# Mutating a helical minibinder against ribosomal protein L25

The site on 50S ribosomal protein L25 from Alphaproteobacteria posed a problem of mixed chemistry. Nonpolar side chains lay among charged residues and exposed loop backbone, so a binder had to cover greasy surface without stranding the polar groups beside it.

Target sequence: MSEITFNANLREKAGKGAARACRREGRIPAVIYGGKKNAVNISLHPVELEKALDLRDFYKSVITISLNGKSEKVVCKDVQFDPVSDMPIHVDFMRN

Starting binder: MSREERERRIREYRAAIAELADIFVENARRFRASGGKSEEAFERAIYYAKQIGKVMRKLEAVSQ

Structure prediction before any mutation:
């Protein structure tokens, strides 16, 4: 199995404005949910995400999210793409 | 493809390029503000320059 690690940053605010601001800075908004814990809003670096998306088994891989010096195991459940540019614009992760 | 659909796609591609260019500039500015030390800002700037190129090729193809 491929080892995939994303270096993420916490986003304390949610909503359309916060996600848009994140993208304007060139980061990709994402959420981690499941595992009987509250959802956590994060942002990803697009270069890391693009490299991971090139992997054949990305959607089956267990991913490590590095956040605030701690790691969490997740699986990617969905990636939303911009239909014009084909760029990822939001990612959903579920805790593994 | 109809003439109207082609013209709509051209407008969408041009708008997307403009938005991507703004993000490129933002990260180039951050790189400069860091004294050339932010590898993250540099990598993002390069990434968005590449995305601009991809959309430009789509624009060129539909314009011919």
């Amino acid at each position: 199995m491929s080892e995939i690690t994303f270096n993420a940053n916490l986003r304390e605010k949610a909503g359309k404005g916060a996600a848009r601001a994140c993208r304007r800075e060139g980061r990709i908004p994402a959420v981690i949910y499941g595992g009987k814990k509250n959802a956590v809003n994060i942002s990803l670096h697009p270069v890391e995400l693009e490299k991971a998306l090139d992997l054949r088994d990305f959607y089956k891989s267990v991913i490590t999210i590095s956040l605030n010096g701690k790691s969490e195991k997740v699986v990617c459940k969905d990636v939303q793409f911009d239909p014009v540019s084909d760029m990822p614009i939001h990612v959903d992760f579920m805790r593994n | 493809m109809s003439r109207e659909e082609r013209e709509r796609r051209i407008r969408e591609y041009r708008a997307a390029i403009a938005e991507l260019a703004d993000i490129f500039v933002e990260n180039a500015r951050r790189f400069r503000a860091s004294g050339g030390k932010s590898e993250e800002a540099f990598e993002r700037a390069i990434y968005y320059a590449k995305q601009i190129g991809k959309v430009m090729r789509k624009l060129e193809a539909v314009s011919q």

Structures and effects on binding came from a computer model's evaluation of the interface, not from measurement. Each mutant was built on the template, the best binder so far.

## Contacts from target Arg24 to Pro46

The p.Ile23Glu mutant scored far below the starting design. Binder Ile23 had rested against target Arg24, and with glutamate the binder could not be placed reliably. Although an acid might have paired with arginine, the result suggested that nonpolar contact mattered more here.

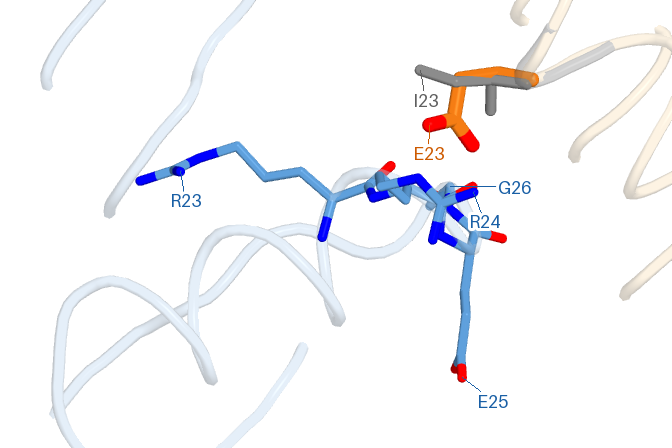
Binder p.Ile23Glu overlaid on the earlier pose near target Arg24 and Glu25, with the old side chain gray, the new one orange and target residues blue. In every panel, a dashed line is a polar contact in that particular model; only those that persist from model to model count as bonds in the text.

Together, p.Glu40Pro and p.Arg44Ile were predicted to stabilize the complex, and both entered the template. Binder Pro40 only grazed target His45, which now hydrogen-bonded to binder Glu43 instead of Glu40. Ile44 kept the arginine's contacts with target Gly26 and Pro46 but exchanged Arg27 for His45. Removing a positive charge beside target Arg27 may have helped, though neither mutation was tested alone.

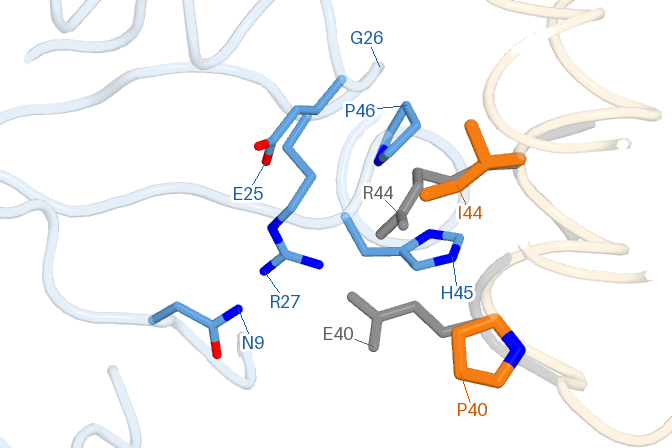
Binder p.Arg44Ile and p.Glu40Pro beside target Gly26, Arg27, His45 and Pro46.

Combining p.Ile23Phe with p.Lys58Arg was computed to be highly unfavorable. In the template, Ile23 met target Arg24, while Lys58 hydrogen-bonded to the backbone of target Val84 and formed a salt bridge with Asp86. No dependable arrangement emerged. Since arginine preserved the charge, size or shape at either position was a plausible cause.

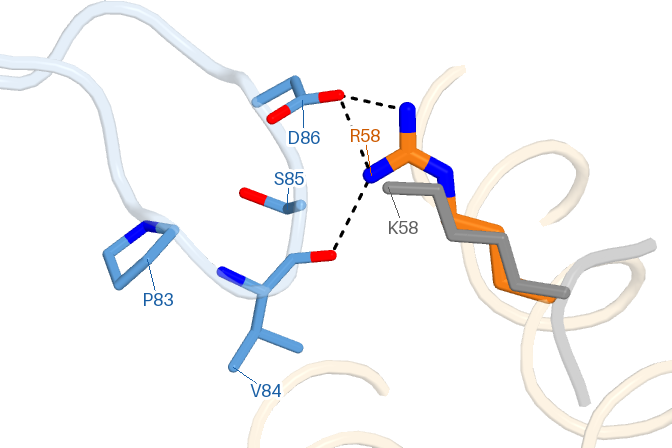
Binder p.Lys58Arg beside target Val84, Ser85 and Asp86.

On its own, p.Tyr48Ser was expected to reduce affinity. Binder Tyr48 had covered target Gly26 and Met87 and hydrogen-bonded to the Gly26 backbone. Serine made no lasting contact, presumably because its hydroxyl could not reach as far. A new contact between binder Ile23 and target Gly26 did not compensate.

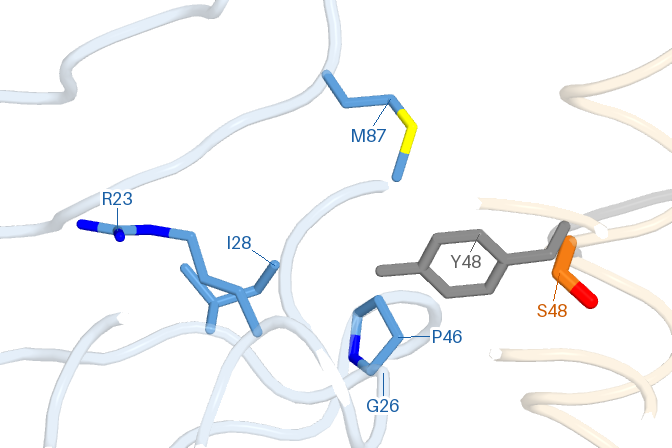
Binder p.Tyr48Ser with target Gly26, Pro46 and Met87.

The mutant carrying p.Ile44Thr and p.Lys58Met was inferior by the score. The smaller, more polar Thr44 retained target Gly26 but lost His45 and Pro46. Uncharged Met58 gave up both of lysine's polar bonds and merely brushed target Val84. Either loss could have explained the decline.

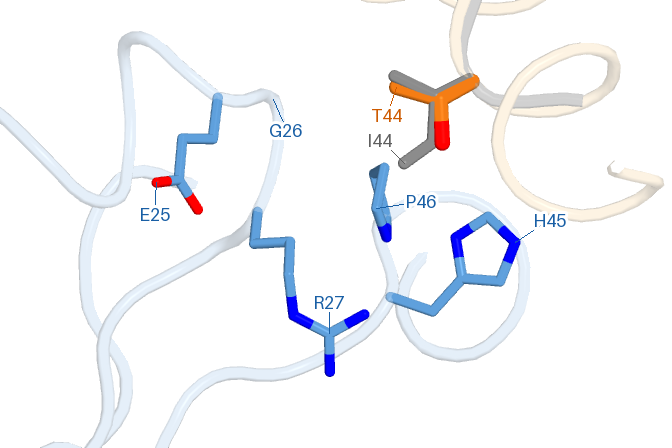
Binder p.Ile44Thr near target Gly26, His45 and Pro46.

## Target Met87 and the surrounding surface

With p.Gln51Asn, the binder scored above the template and replaced it. Both amides lay against target Met87, so the contacts did not explain the gain. Asparagine, one methylene shorter, may have given up less flexibility on binding.

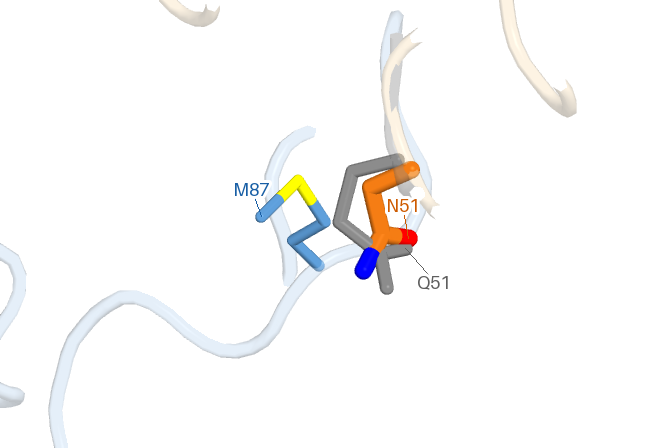
Binder p.Gln51Asn next to target Met87.

Introducing p.Ile23Leu, p.Tyr48Phe and p.Asn51Glu was predicted to destabilize the complex severely, and the binding geometry became uncertain. Leucine altered the branching that had faced target Arg24, phenylalanine lacked the hydroxyl for the target Gly26 backbone, and glutamate brought charge to the position beside target Met87. Their effects could not be separated.

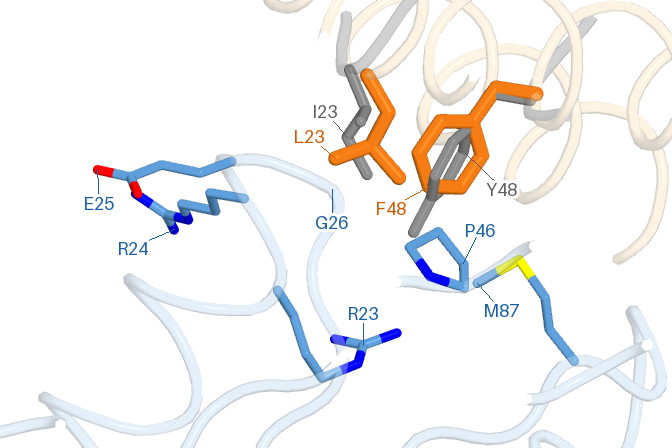
Binder p.Tyr48Phe and p.Ile23Leu with target Arg24, Gly26 and Met87.

The combination of p.Glu26Asp, p.Glu43Asp and p.Lys58Glu scored below the template. Binder residue 26 still only skimmed target Arg24, while the shorter Asp43 lost the hydrogen bond to target His45. Glu58 lost lysine's hold on target Val84 and Asp86, plausibly through repulsion between acids. Target Glu50 gained a salt bridge with binder Lys50 but lost its hydrogen bond to binder Tyr47.

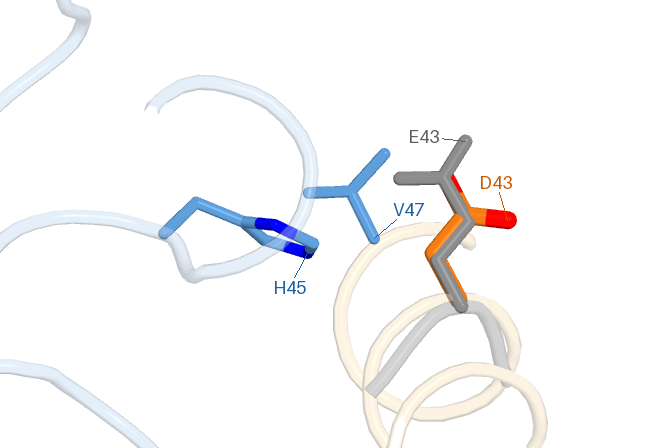
Binder p.Glu43Asp beside target His45 and Val47.

Jointly, p.Leu20Trp, p.Pro40Leu and p.Lys58Ser were expected to reduce affinity sharply. Trp20 reached target Ser85 as well as Met87, and Leu40 leaned on target His45 in place of a backbone hydrogen bond. Ser58 kept neither of lysine's bonds. Binder Tyr48 also lost its hydrogen bond to target Gly26, and binder Val55 left target Ser85, suggesting that added bulk or the missing lysine had shifted the wider interface.

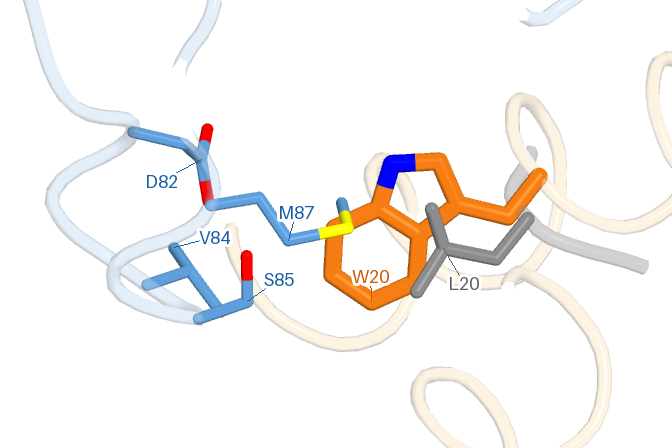
Binder p.Leu20Trp near target Val84, Ser85 and Met87.

## Around target His45 and Val84

The mutant with p.Leu20Tyr, p.Ile23Arg and p.Glu43Lys was far inferior by the score and had no trustworthy placement. Aliphatic contacts with target Met87 and Arg24 were mutated along with the hydrogen-bond partner of target His45. Repulsion between binder Arg23 and target Arg24 was one possible contributor.

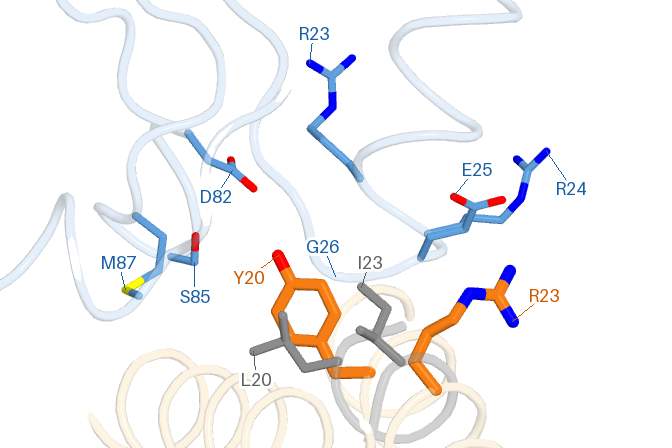
Binder p.Ile23Arg and p.Leu20Tyr with target Arg24, Ser85 and Met87.

Pairing p.Glu12Ala with p.Glu43Asp was computed to be roughly neutral, and the template stayed. Ala12 settled against target Val84, which glutamate had scarcely reached, and binder Arg30 gained contact with target Glu25. Asp43 again lost the bond to target His45. Either that bond contributed little or the new contacts offset its loss.

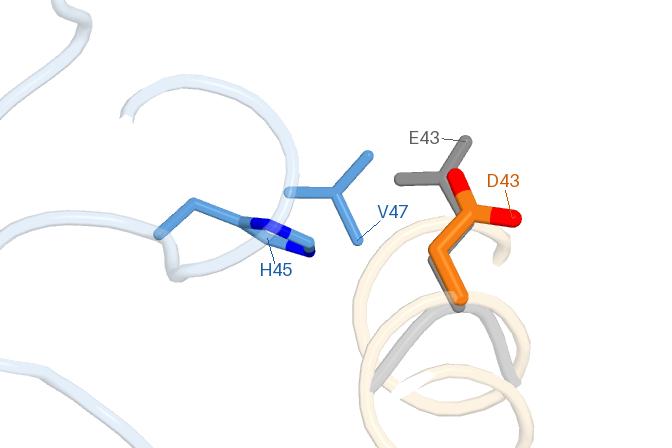
Binder p.Glu43Asp with target His45 and Val47.

The set p.Glu43His, p.Ile44Asp and p.Tyr47Leu scored far below the template, leaving the binder's position unresolved. Binder Tyr47 had spanned target Pro46, Val47, Glu50 and Met87 and hydrogen-bonded to Glu50, a role leucine was unlikely to fill. Asp44 put charge where isoleucine had been packed, and His43 replaced the acid facing target His45. Any of these could have contributed.

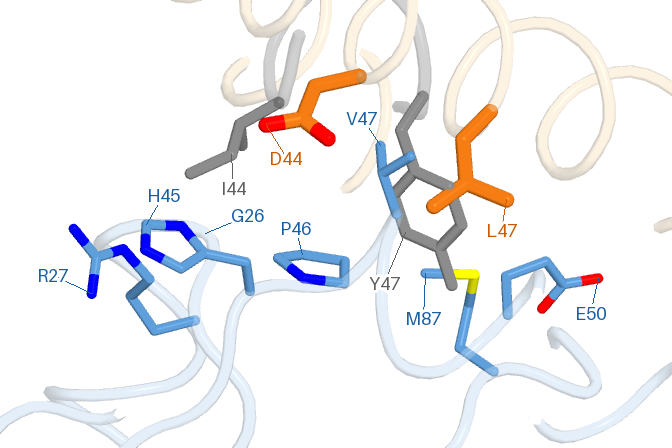
Binder p.Tyr47Leu and p.Ile44Asp near target His45, Pro46, Glu50 and Met87.

For p.Leu20Val, p.Asn51Phe and p.Val55His, the prediction was a strongly destabilized complex, with no reliable structure. Binder Leu20 and Asn51 had both touched target Met87, and Val55 had met target Ser85. Shortening one side chain while enlarging the others probably spoiled the fit around this loop.

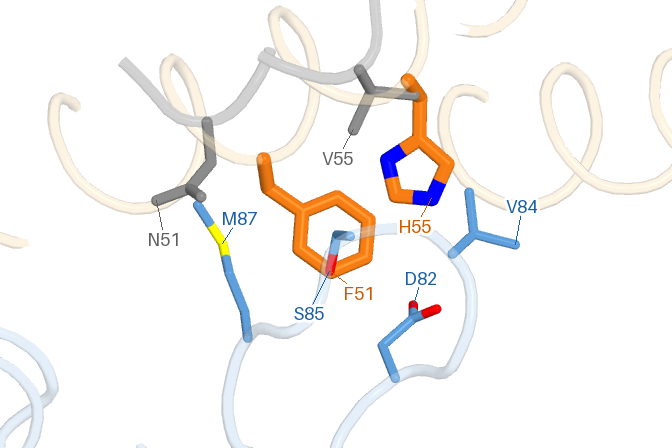
Binder p.Asn51Phe and p.Val55His beside target Val84, Ser85 and Met87.

## The target's Arg24 to Arg27 stretch and its margins

The p.Asp22Ala mutant scored about level with the template and was not kept. Neither side chain engaged the target steadily, consistent with a position outside the interface. Binder Glu43 stopped packing against target His45 at no evident cost.

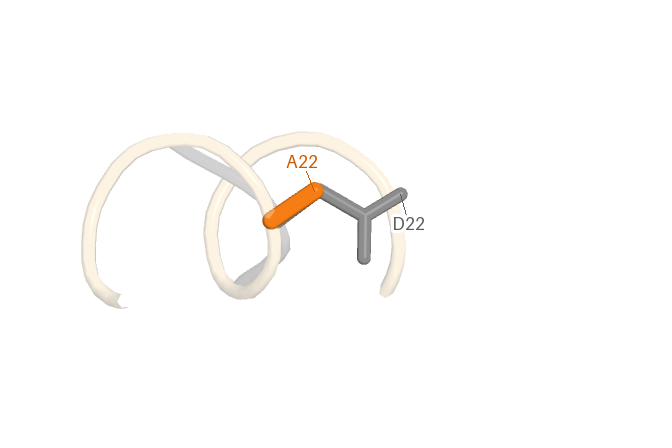
Binder p.Asp22Ala, with no target residue near enough to draw.

Taken together, p.Ile23Arg, p.Glu43Ser and p.Lys58Leu were computed to be very unfavorable. No convincing binding mode was found, so the causes could only be inferred. Arginine brought like charge toward target Arg24, serine shortened the reach to target His45, and leucine could not reproduce lysine's bonds to target Val84 and Asp86.

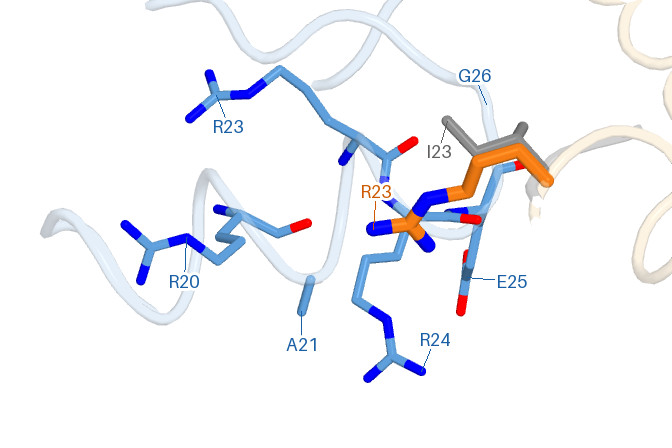
Binder p.Ile23Arg overlaid on the earlier pose near target Arg23, Arg24 and Glu25.

A mutant bearing p.Ile23Met, p.Pro40Tyr and p.Tyr47Pro was expected to reduce affinity greatly, and its orientation was unclear. Proline removed the ring that had covered target Pro46 and Met87 and may have distorted the binder's second helix. Changes at the positions facing target Arg24 and His45 could have added to the damage.

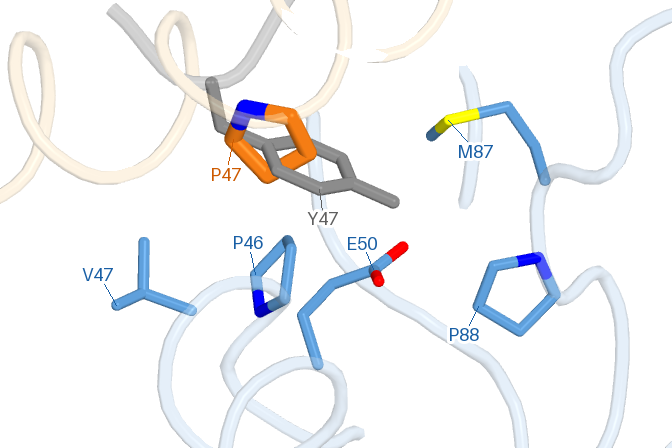
Binder p.Tyr47Pro with target Pro46, Val47, Glu50 and Met87.

The mutations p.Glu26Leu, p.Pro40Glu and p.Ala41His gave a design superior by the score, which became the template. Binder Glu26 had only skimmed target Arg24, whereas Leu26 lay against target Glu25. The restored Glu40 traded a backbone hydrogen bond to target His45 for a salt bridge with target Arg27. His41, like alanine, made no persistent contact. The new packing and charge pairing were plausible causes, but neither was isolated.

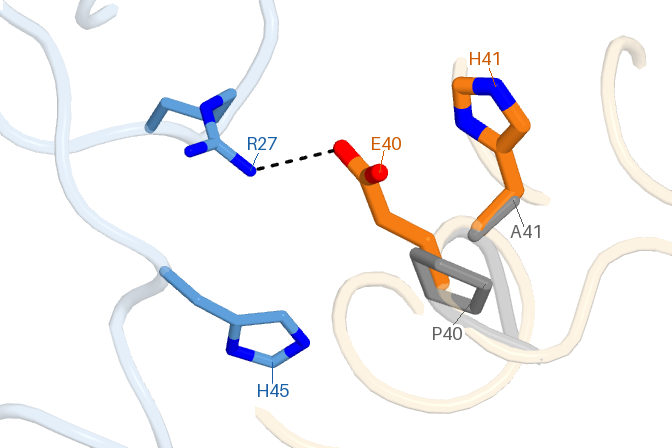
Binder p.Pro40Glu and p.Ala41His beside target Arg27 and His45.

## The whole interface

That mutant was the best overall, scoring far above the start with a confidently predicted interface. Its net mutations were p.Glu26Leu, p.Ala41His, p.Arg44Ile and p.Gln51Asn.

Final binder: MSREERERRIREYRAAIAELADIFVLNARRFRASGGKSEEHFEIAIYYAKNIGKVMRKLEAVSQ

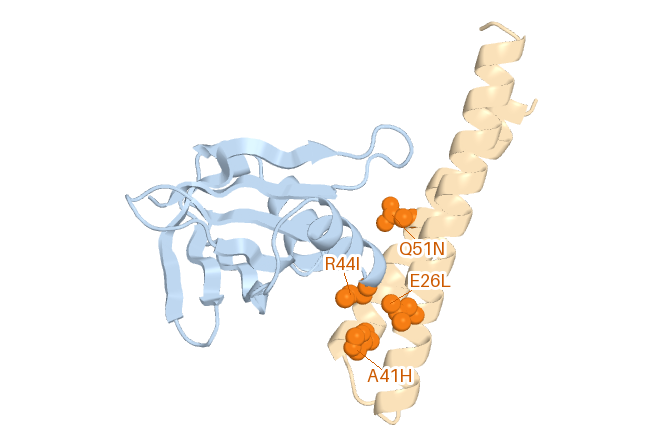
The final complex, with the target pale blue, the binder pale orange and side chains that differ from the start as orange spheres.

On the binder's first helix, the predictions favored aliphatic side chains: Ile23 against target Arg24 and, less directly supported, Leu20 against target Met87 and Leu26 against target Glu25. Binder Tyr13 touched target Val84, and binder Asn27 and Arg30 bonded to target Glu25, but these were never varied.

On the second helix, they favored nonpolar Ile44 over target Gly26 and Pro46, tyrosines at 47 and 48 for both packing and hydrogen bonding, and compact Asn51 and Val55 against target Met87 and Ser85. Complementary charges flanked this core, with binder Glu40 meeting target Arg27 and binder Lys58 meeting target Asp86.

The clearest changes to avoid in the binder were an acid at 23 and a small side chain such as serine at 48. Every mutant that replaced Leu20, Ile23, Tyr47 or Lys58 also scored below its template, even when the swap looked conservative, although nearly all of them carried other mutations too.